Biochemist: This site on a bacterial BPL/LPL catalytic domain-containing protein mixes an exposed strand edge, aromatic rings and charged loops. How can a 63-residue minibinder cover the greasy parts while satisfying the polar ones?

The target is: MTPSESQPRPALPGVSQEPRGARDPGPEPFEIWNVWESGAGNAAANMAWDEALLLHAGETSRPVLRFYGWTEPAASFGYFQRFADVARQTPLRPIVRRPTGGGLVPHDADWTYAVVLPAGHPWYALRAEASYLRLHRWLQAAFARLGIETRLAAEPRQVQPGCCFEGYERNDLLWQGRKLAGAAQRRTRAGLLIQGSVQPPPAFGITRTQWHQAMLEAAREVWSVKWESWTPPLSMEGTMRSLLETKYGRPEYHQRR

The starting binder is: MRLRLEESGDSFFLSITEGDDVFSAPKSAKRLKQLIKPVADEEEREAFLDLLDRKVRALEEAA

Folding the sequences together gives this model.
């Protein structure tokens, strides 16, 4: 299953067995989103790309979904966390500061993604909690297509001493009572960046590729999204390289605060 | 830098504003107390913890 790069359509073959006449109301309006399968990147580059997407959000009218992985057993931490504190919490290396908030996230076995919404998009106008819920309802729909039943956490749960269960927050996505997904957000005048992580359990039984496809199909069904495969333009790549040089490639940036 | 809490049922959505940018993530009350240490000086931290305690008590009394 592959998103169409050109002409999306409703569930048709013959939506249009009939002629394209003036009386035909046509298919429902749709919205075009870009999807970028960027592959595995090093930790600094991954953060630089996500910030570059956000900085350029005002130059496009289309949301971008980026799927990516990591070439190293990295962890990321939130913009406001202290490096010394997070370095003690994980053996994973390198550890990198994210352009979003939130807490420490391991990337040694996760499925990482980002969503960037331009400031003119209706999702941008949502309050932060409503945005988080919309995101996780989308993931929930995607997993349901794969036969995986999930729950939105009704209440937070703390990390329990001596237990291997990870804590979670309200509206995190759960599978069999354990955290499956969480995300953090940054809203600027240009747009909204969401950085998310799915933590698949060992016995999950589905692949990352199946999950990517299910995400696209769920958005097609729920929101009438038409997907176009996309890669960043040269100007955005220039921004990413500048961010690497001035921020994410510098140990002192991650260690500030 | 400014700290704000948005209620989310029985928990909170922490927002931190720096310049014009707003960073947001869900956090429970106990987790918020741990996270505030790296982002605030002592006075700001104490004021935030007092505010958090009042909001938690209000949620518990409503329950």
């Amino acid at each position: 299953m592959t998103p169409s790069e050109s002409q999306p359509r409703p569930a048709l073959p013959g939506v249009s067995q009939e002629p394209r006449g003036a009386r035909d109301p046509g298919p429902e309006p749709f919205e075009i989103w870009n999807v970028w399968e960027s592959g595995a990147g090093n930790a600094a580059a991954n953060m630089a790309w996500d910030e570059a997407l956000l900085l350029h959000a005002g130059e496009t009218s289309r949301p971008v979904l980026r799927f990516y992985g990591w070439t190293e057993p990295a962890a990321s931490f939130g913009y406001f966390q202290r490096f010394a504190d997070v370095a003690r919490q994980t053996p994973l290396r390198p550890i990198v500061r994210r352009p979003t908030g939130g807490g420490l996230v391991p990337h040694d076995a996760d499925w990482t993604y980002a969503v960037v919404l331009p400031a003119g998009h209706p999702w941008y106008a949502l309050r932060a909690e409503a945005s988080y819920l919309r995101l996780h309802r989308w993931l929930q729909a995607a997993f349901a297509r794969l036969g995986i039943e999930t729950r939105l956490a009704a209440e937070p749960r703390q990390v329990q001493p001596g237990c291997c269960f990870e804590g979670y927050e309200r509206n995190d996505l759960l599978w069999q009572g354990r955290k499956l997904a969480g995300a953090a957000q940054r809203r600027t005048r240009a747009g909204l960046l969401i950085q998310g992580s799915v933590q698949p359990p060992p016995a999950f039984g589905i692949t990352r590729t199946q999950w990517h496809q299910a995400m696209l199909e769920a958005a097609r069904e729920v929101w009438s999204v038409k997907w176009e495969s996309w890669t960043p333009p040269l100007s955005m790549e220039g921004t990413m390289r500048s961010l690497l040089e001035t921020k994410y490639g510098r140990p002192e940036y991650h260690q500030r605060r | 830098m400014r700290l704000r809490l948005e209620e989310s049922g029985d928990s909170f959505f922490l927002s931190i504003t720096e310049g014009d940018d707003v960073f947001s993530a869900p956090k429970s009350a106990k987790r918020l107390k741990q996270l505030i240490k790296p982002v605030a000086d002592e006075e700001e931290r104490e004021a935030f913890l007092d505010l958090l305690d009042r909001k938690v008590r209000a949620l518990e009394e409503a329950a």

Structural biologist: Every structure and outcome here is computed, and none is measured. The binder's third strand pairs with the target's Gln185 and Arg187 through backbone hydrogen bonds. Binder Phe23 lies against target Tyr79, Phe80, Thr100 and Arg186, and binder Phe13, on the second strand, meets the target's helical Ala128, Glu129 and Tyr132.

Biochemist: What happens when the binder takes D21S + A25N + K30Q + V39I?

Structural biologist: It comes out ahead in the prediction and becomes the working design. On the third strand, Ser21 trades a salt bridge with target Arg186 for a hydrogen bond, while Asn25 only grazes the target. Ile39 keeps valine's contact with target Phe80. In the binder's helix, Gln30 hydrogen-bonds to target Gln158, where lysine merely rested, and Arg31 now bonds to the backbone of target Arg157 and Tyr168. Binder Glu18 loses its bond to target Tyr79. The better-anchored helix may explain the gain, but no mutation is isolated.

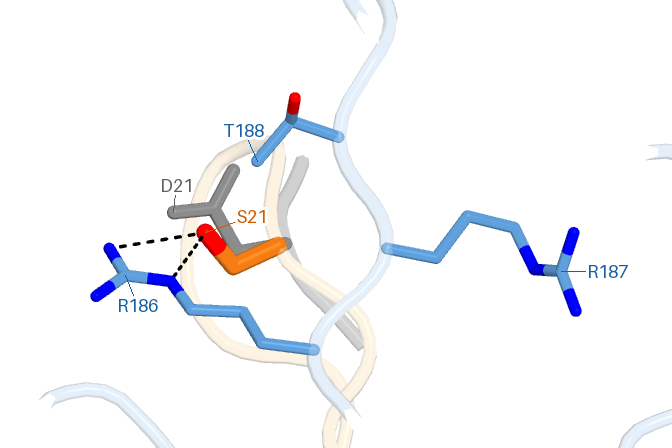
D21S beside target Arg186, Arg187 and Thr188, with the old side chain gray, the new one orange and target residues blue. In every panel, a dashed line is a polar contact in that particular model; the text counts only contacts that most of the models share.

Biochemist: And F23I + S28A + Q30Y?

Structural biologist: Computed binding drops sharply, with no reliable placement of the binder. Isoleucine lacks the flat ring that Phe23 lays against the target's aromatics, and Gln30's amide bond to target Gln158 is given up. Ser28, in a loop, touched target Pro156. Any of these could matter.

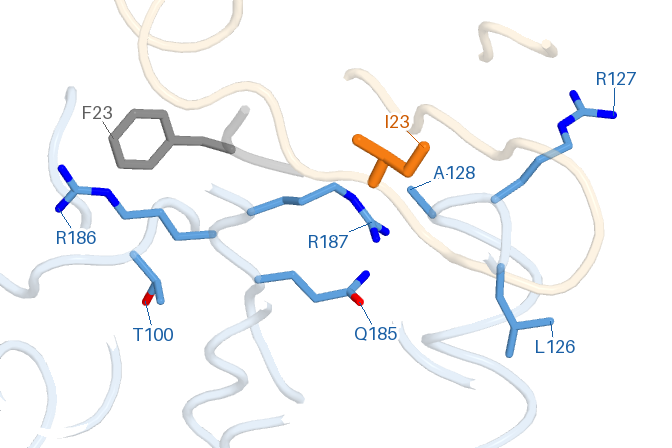
F23I laid onto the earlier design's pose, near target Thr100, Gln185 and Arg186.

Biochemist: What about D10E + F13E + F23M + P26G?

Structural biologist: A large predicted loss, and the binding mode is uncertain. Both phenylalanines go, along with third-strand Pro26, which sat against target Tyr132 and Glu169. Glu13 would plausibly be repelled by target Glu129, and Glu10 keeps a negative charge in a loop near target Glu155.

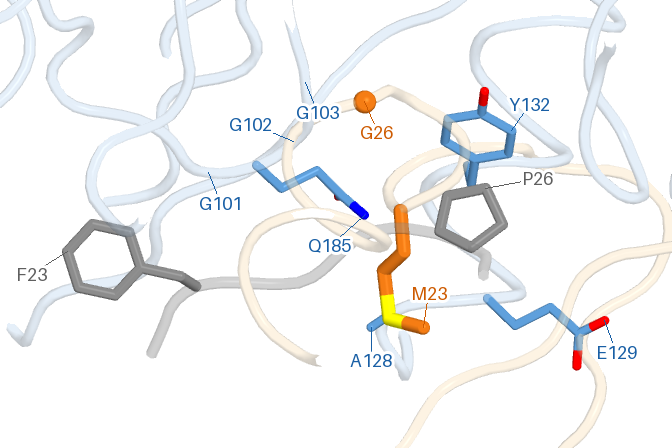
F23M and P26G laid onto the earlier design's pose, near target Gly102, Glu129, Tyr132 and Gln185.

Biochemist: How does E7D + F23M + P26N fare?

Structural biologist: It falls far behind in the prediction, without a trustworthy pose. Binder Glu7 hardly reaches target Glu129, so I suspect the others more: flexible methionine and polar asparagine replace rigid rings that lay on aromatic surfaces.

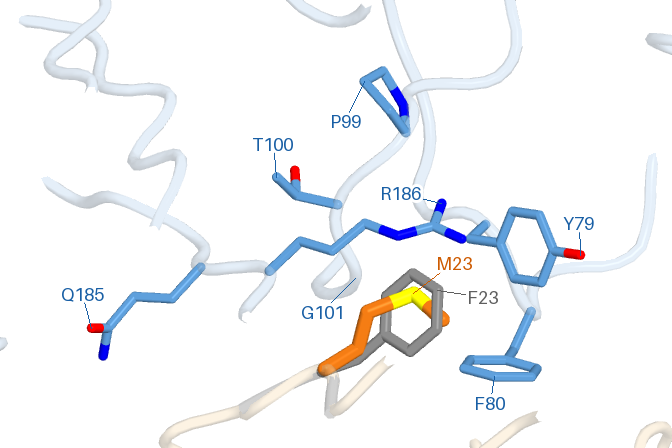
F23M with target Tyr79, Phe80, Thr100 and Arg186.

Biochemist: Suppose we take E6D + F13S + I16V?

Structural biologist: Computed binding goes far down, and no convincing complex forms. Every side chain shrinks. First-strand Glu6 made a salt bridge with target Arg127, Phe13 covered the target helix, and second-strand Ile16 touched target Phe80. The replacements may not reach.

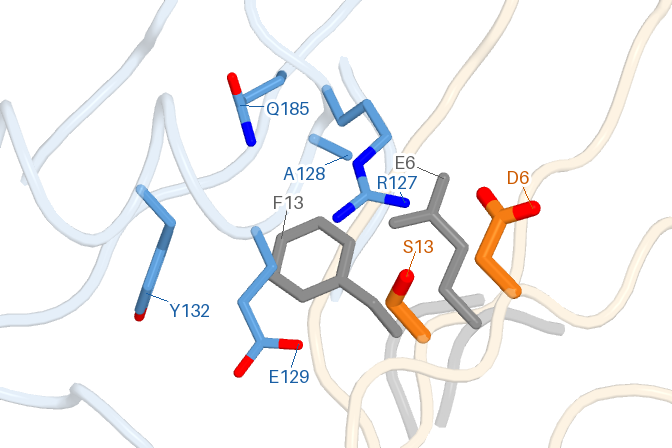
F13S and E6D with target Arg127, Ala128, Glu129 and Tyr132.

Biochemist: What does E7Y + F13Y + Q30L do?

Structural biologist: This mutant comes out behind in the prediction. Tyr13 keeps phenylalanine's packing, and Tyr7 finds no steady partner. Leu30 touches target Gln158 but cannot hydrogen-bond to it. Binder Arg31 loses its bonds to the target backbone and Ile39 leaves target Phe80, though Glu18 regains its bond to target Tyr79. A loosened binder helix is a plausible cause.

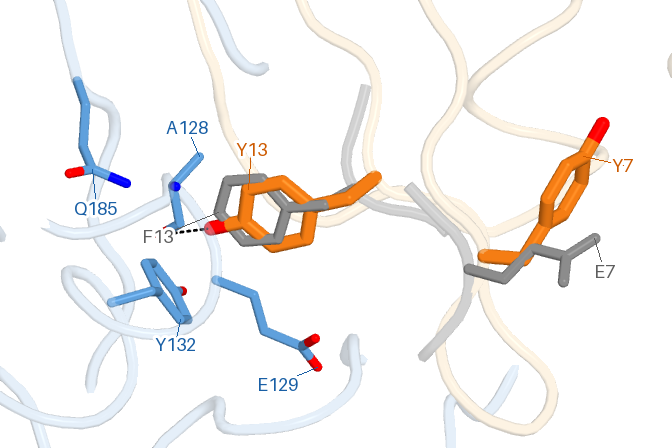
F13Y and E7Y with target Ala128, Glu129, Tyr132 and Gln185.

Biochemist: And D20E + S21A + P26V?

Structural biologist: The predicted loss is large, with the placement unresolved. Binder Asp20, in a loop, paired with target Arg189, and glutamate keeps that charge at a different reach. Ala21 lacks the hydroxyl that bonded to target Arg186, and Val26 lacks proline's backbone constraint. I cannot separate their effects.

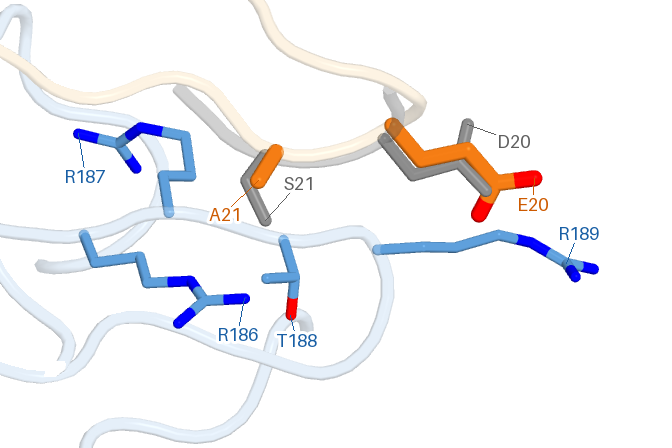
D20E and S21A with target Arg186, Arg187, Thr188 and Arg189.

Biochemist: Where does E6S + F13E + R31K land?

Structural biologist: Far behind in the prediction, with no dependable pose. Ser6 cannot make the salt bridge to target Arg127, and Glu13 replaces a ring with an acid. Lys31 could still pair with target Glu169, but lacks the forked guanidinium that suits arginine to bridging backbone carbonyls.

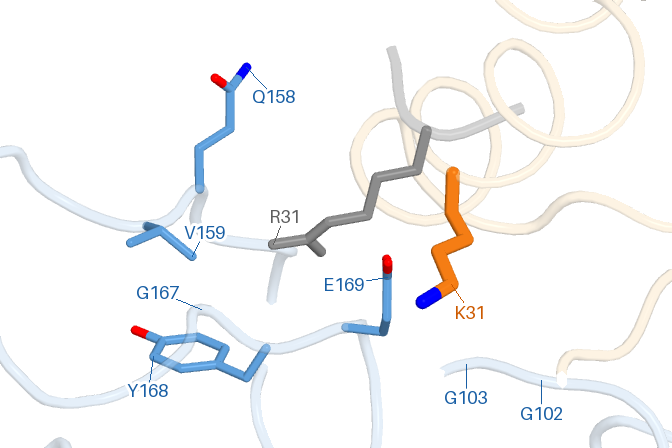
R31K laid onto the earlier design's pose, near target Gln158, Tyr168 and Glu169.

Biochemist: What of E6A + D10E + F13W + I16T?

Structural biologist: Computed binding falls steeply, and the complex is poorly defined. Tryptophan is aromatic but may fit the target helix differently. Ala6 also gives up the charge facing target Arg127, and Thr16 offers target Phe80 less hydrocarbon.

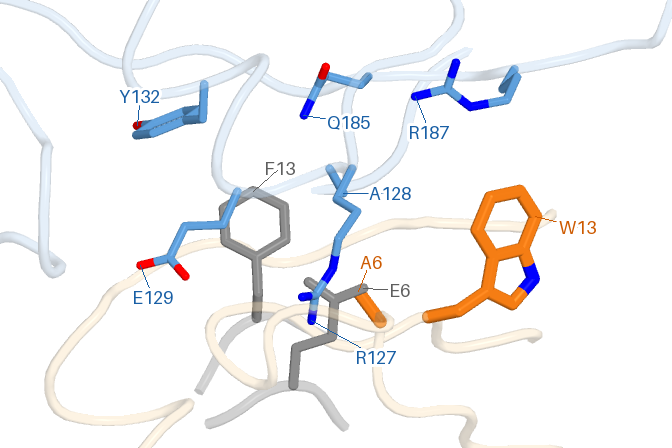
F13W and E6A laid onto the earlier design's pose, near target Arg127, Glu129 and Tyr132.

Biochemist: How about I16F + D20S + V22T + F23M?

Structural biologist: A heavy predicted loss, with no settled pose. Binder positions 16 and 23 both touched target Phe80, so reshaping them together may spoil that patch. Ser20 drops the charge facing target Arg189. Val22 bonded to target Arg187 through its backbone, which threonine could also do.

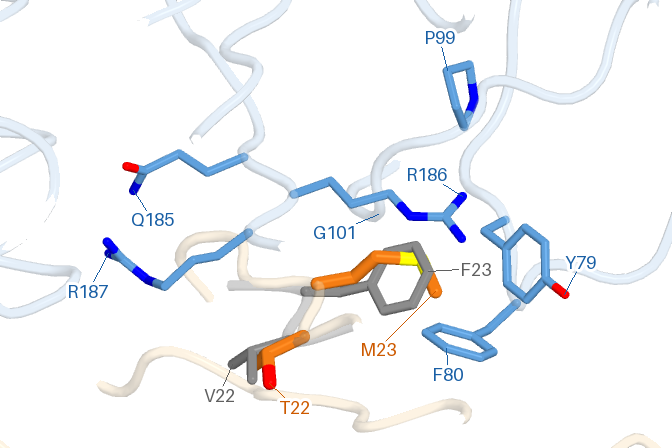
F23M and V22T with target Tyr79, Phe80, Arg186 and Arg187.

Biochemist: And G9R + D20F + F23Y + R31F?

Structural biologist: It trails badly in the prediction, and its position is unreliable. Phenylalanines replace the charges that paired with target Arg189 and Glu169. Arg9 puts positive charge in a loop near target Arg170, and Tyr23 adds a hydroxyl that may have no room.

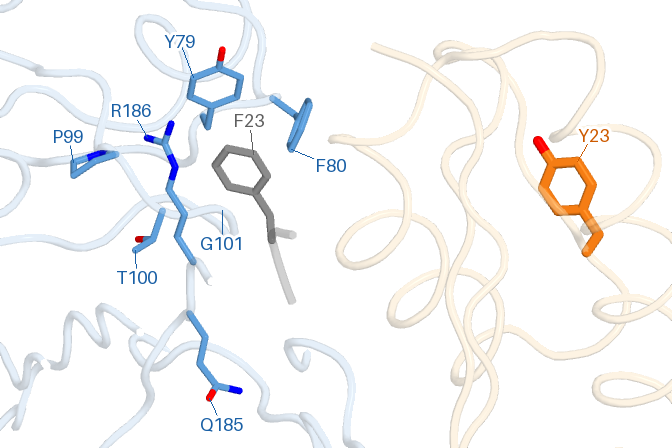
F23Y laid onto the earlier design's pose, near target Tyr79, Phe80, Thr100 and Arg186.

Biochemist: What comes of V22T + L35V + P38A?

Structural biologist: A large predicted gain, making this the working design. Thr22 keeps the backbone pairing with target Arg187. In the binder's helix, position 35 has no steady target contact before or after, and Ala38 only brushes target Arg82, where proline packed. Binder Glu18 bonds to target Tyr79 again, Asn25 bonds to the backbone of target Gly102, and Asp10 is no longer near target Glu155, though Ile39 leaves target Phe80.

The mutated residues' contacts don't explain the gain. Threonine suits strands and alanine suits helices, so the fold may seat better, but that is an inference.

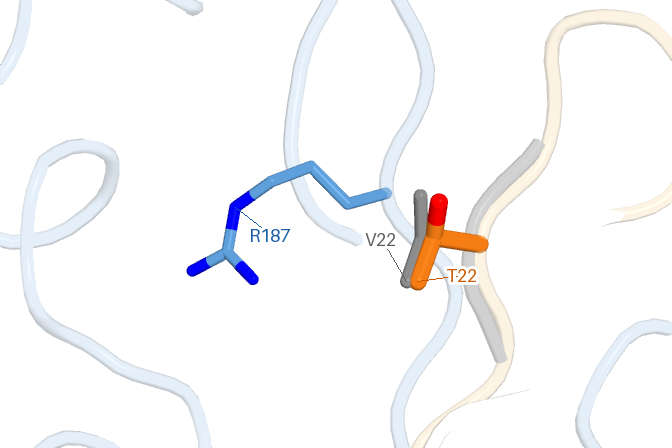
V22T with target Arg187.

Biochemist: On that design, what about M1Y + S8D + F23M?

Structural biologist: Computed binding goes down a long way. Terminal Tyr1 still touches target Phe80, and Met23 keeps all of phenylalanine's neighbors. First-strand Asp8 gains a salt bridge with target Arg170 but loses serine's hydrogen bond to target Glu129. An acid may be unwelcome there, or methionine may fill the aromatic patch less well.

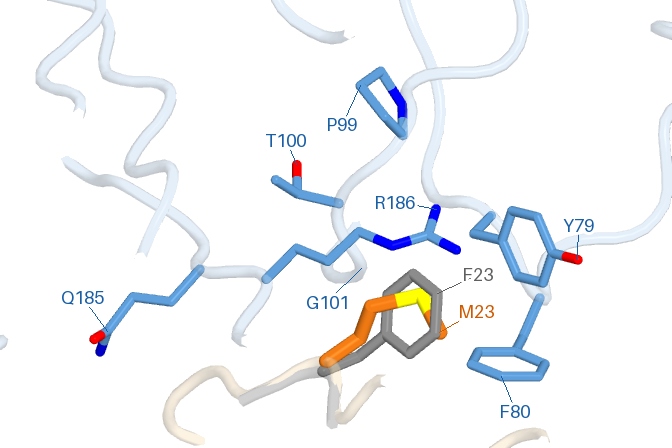
F23M among target Tyr79, Phe80, Pro99, Thr100 and Arg186.

Biochemist: And E7R + F13Y + I16V + D20Q?

Structural biologist: It comes out far behind in the prediction, despite new hydrogen bonds. Tyr13 bonds to target Asn171 and the Arg170 backbone, and Gln20 to target Arg189. Val16 still touches target Phe80, while Arg7 has no steady partner. Binder Asp10 returns near target Glu155, but the contacts don't account for so large a loss.

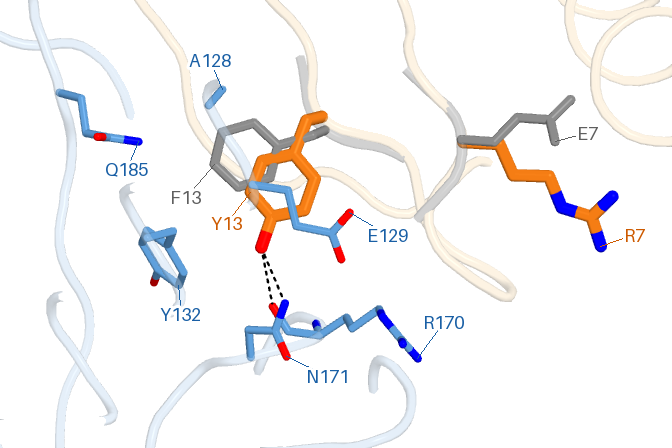
F13Y and E7R with target Glu129, Tyr132, Arg170 and Asn171.

Biochemist: What happens with E6H + E7L + P26G + A38D?

Structural biologist: The predicted loss is severe. His6 loses the salt bridge to target Arg127, Leu7 makes no steady contact, and Gly26 leaves target Tyr132, as does binder Phe13. Binder Ser8 and Arg31 also shed hydrogen bonds. Asp38 pairs with target Arg82 but sits near target Asp85. Uncovering that tyrosine may outweigh the new pairing.

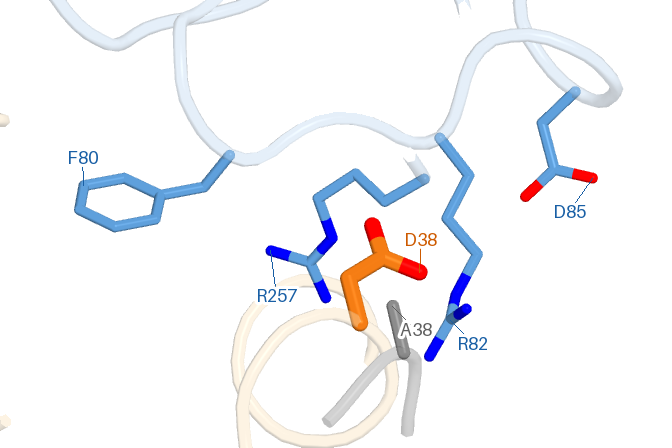
A38D with target Phe80, Arg82, Asp85 and Arg257.

Biochemist: How does S15D + S21D + Q30A + I39V do?

Structural biologist: Computed binding goes down markedly. Asp21 restores the salt bridge with target Arg186, but Ala30 loses the hydrogen bond and packing with target Gln158. Positions 15 and 39 have little or no target contact either way, and binder Asp10 again nears target Glu155. The missing amide and added negative charge are both suspects.

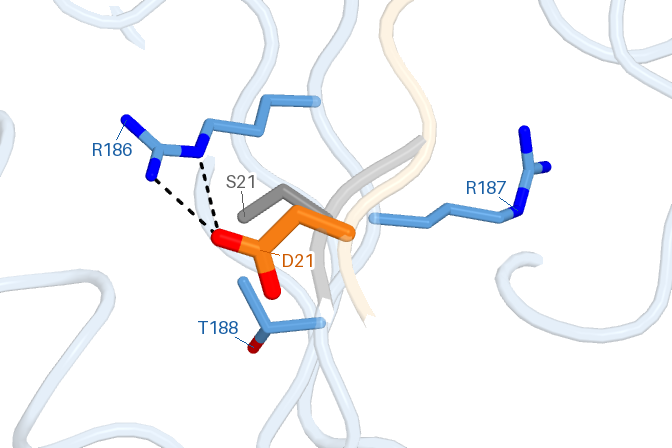
S21D with target Arg186, Arg187 and Thr188.

Biochemist: And F13G + S21A + Q30V + R31F?

Structural biologist: A large predicted loss, with no credible pose. Glycine removes the ring from the target helix, and the other mutations remove side chains that hydrogen-bonded to target Arg186, Gln158 and the Arg157 and Tyr168 backbone. The damage is probably shared.

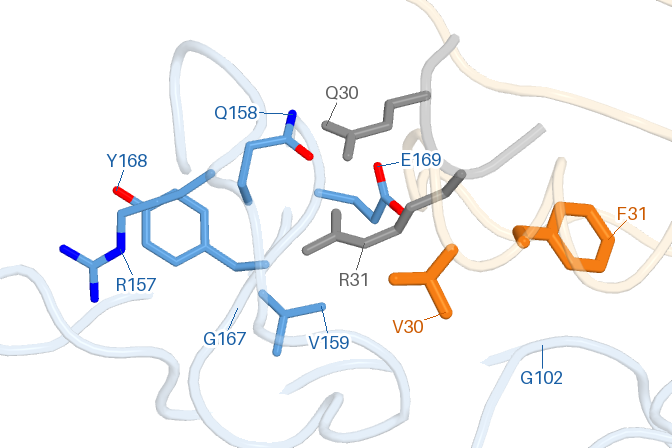
R31F and Q30V laid onto the earlier design's pose, near target Arg157, Gln158, Tyr168 and Glu169.

Biochemist: Which design is best overall?

Structural biologist: The one carrying D21S + V22T + A25N + K30Q + L35V + P38A + V39I. It comes out far ahead of the start in the prediction, with a confidently modelled interface.

Its sequence is: MRLRLEESGDSFFLSITEGDSTFSNPKSAQRLKQVIKAIADEEEREAFLDLLDRKVRALEEAA

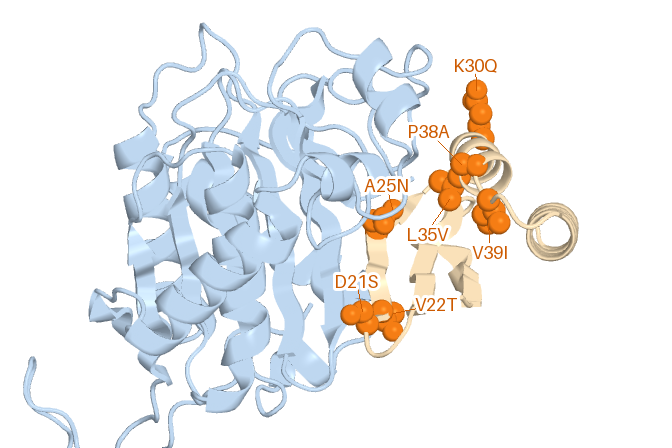
The final complex, with the target pale blue, the binder pale orange and side chains that differ from the start as orange spheres.

Biochemist: So what does this target want from a binder?

Structural biologist: The predictions favor a strand whose positions 22 and 24 pair with the backbone of target Arg187 and Gln185. Around it they favor binder Phe23 and Ile16 on the target's Tyr79 and Phe80 patch, and binder Phe13 and Pro26 on target Tyr132.

At the rim they favor well-matched polar groups: binder Glu6 for target Arg127, Ser8 for target Glu129 and Arg170, Glu18 for target Tyr79, Ser21 for target Arg186, Asn25 for target Gly102, Gln30 for target Gln158, and Arg31 for target Glu169 and the nearby backbone.

Mutations always come in groups, so each preference is provisional. Still, the predictions argue against replacing the rings at binder positions 13, 23 and 26, making positions 30 and 31 nonpolar, or assuming that an extra salt bridge or hydrogen bond makes a better design.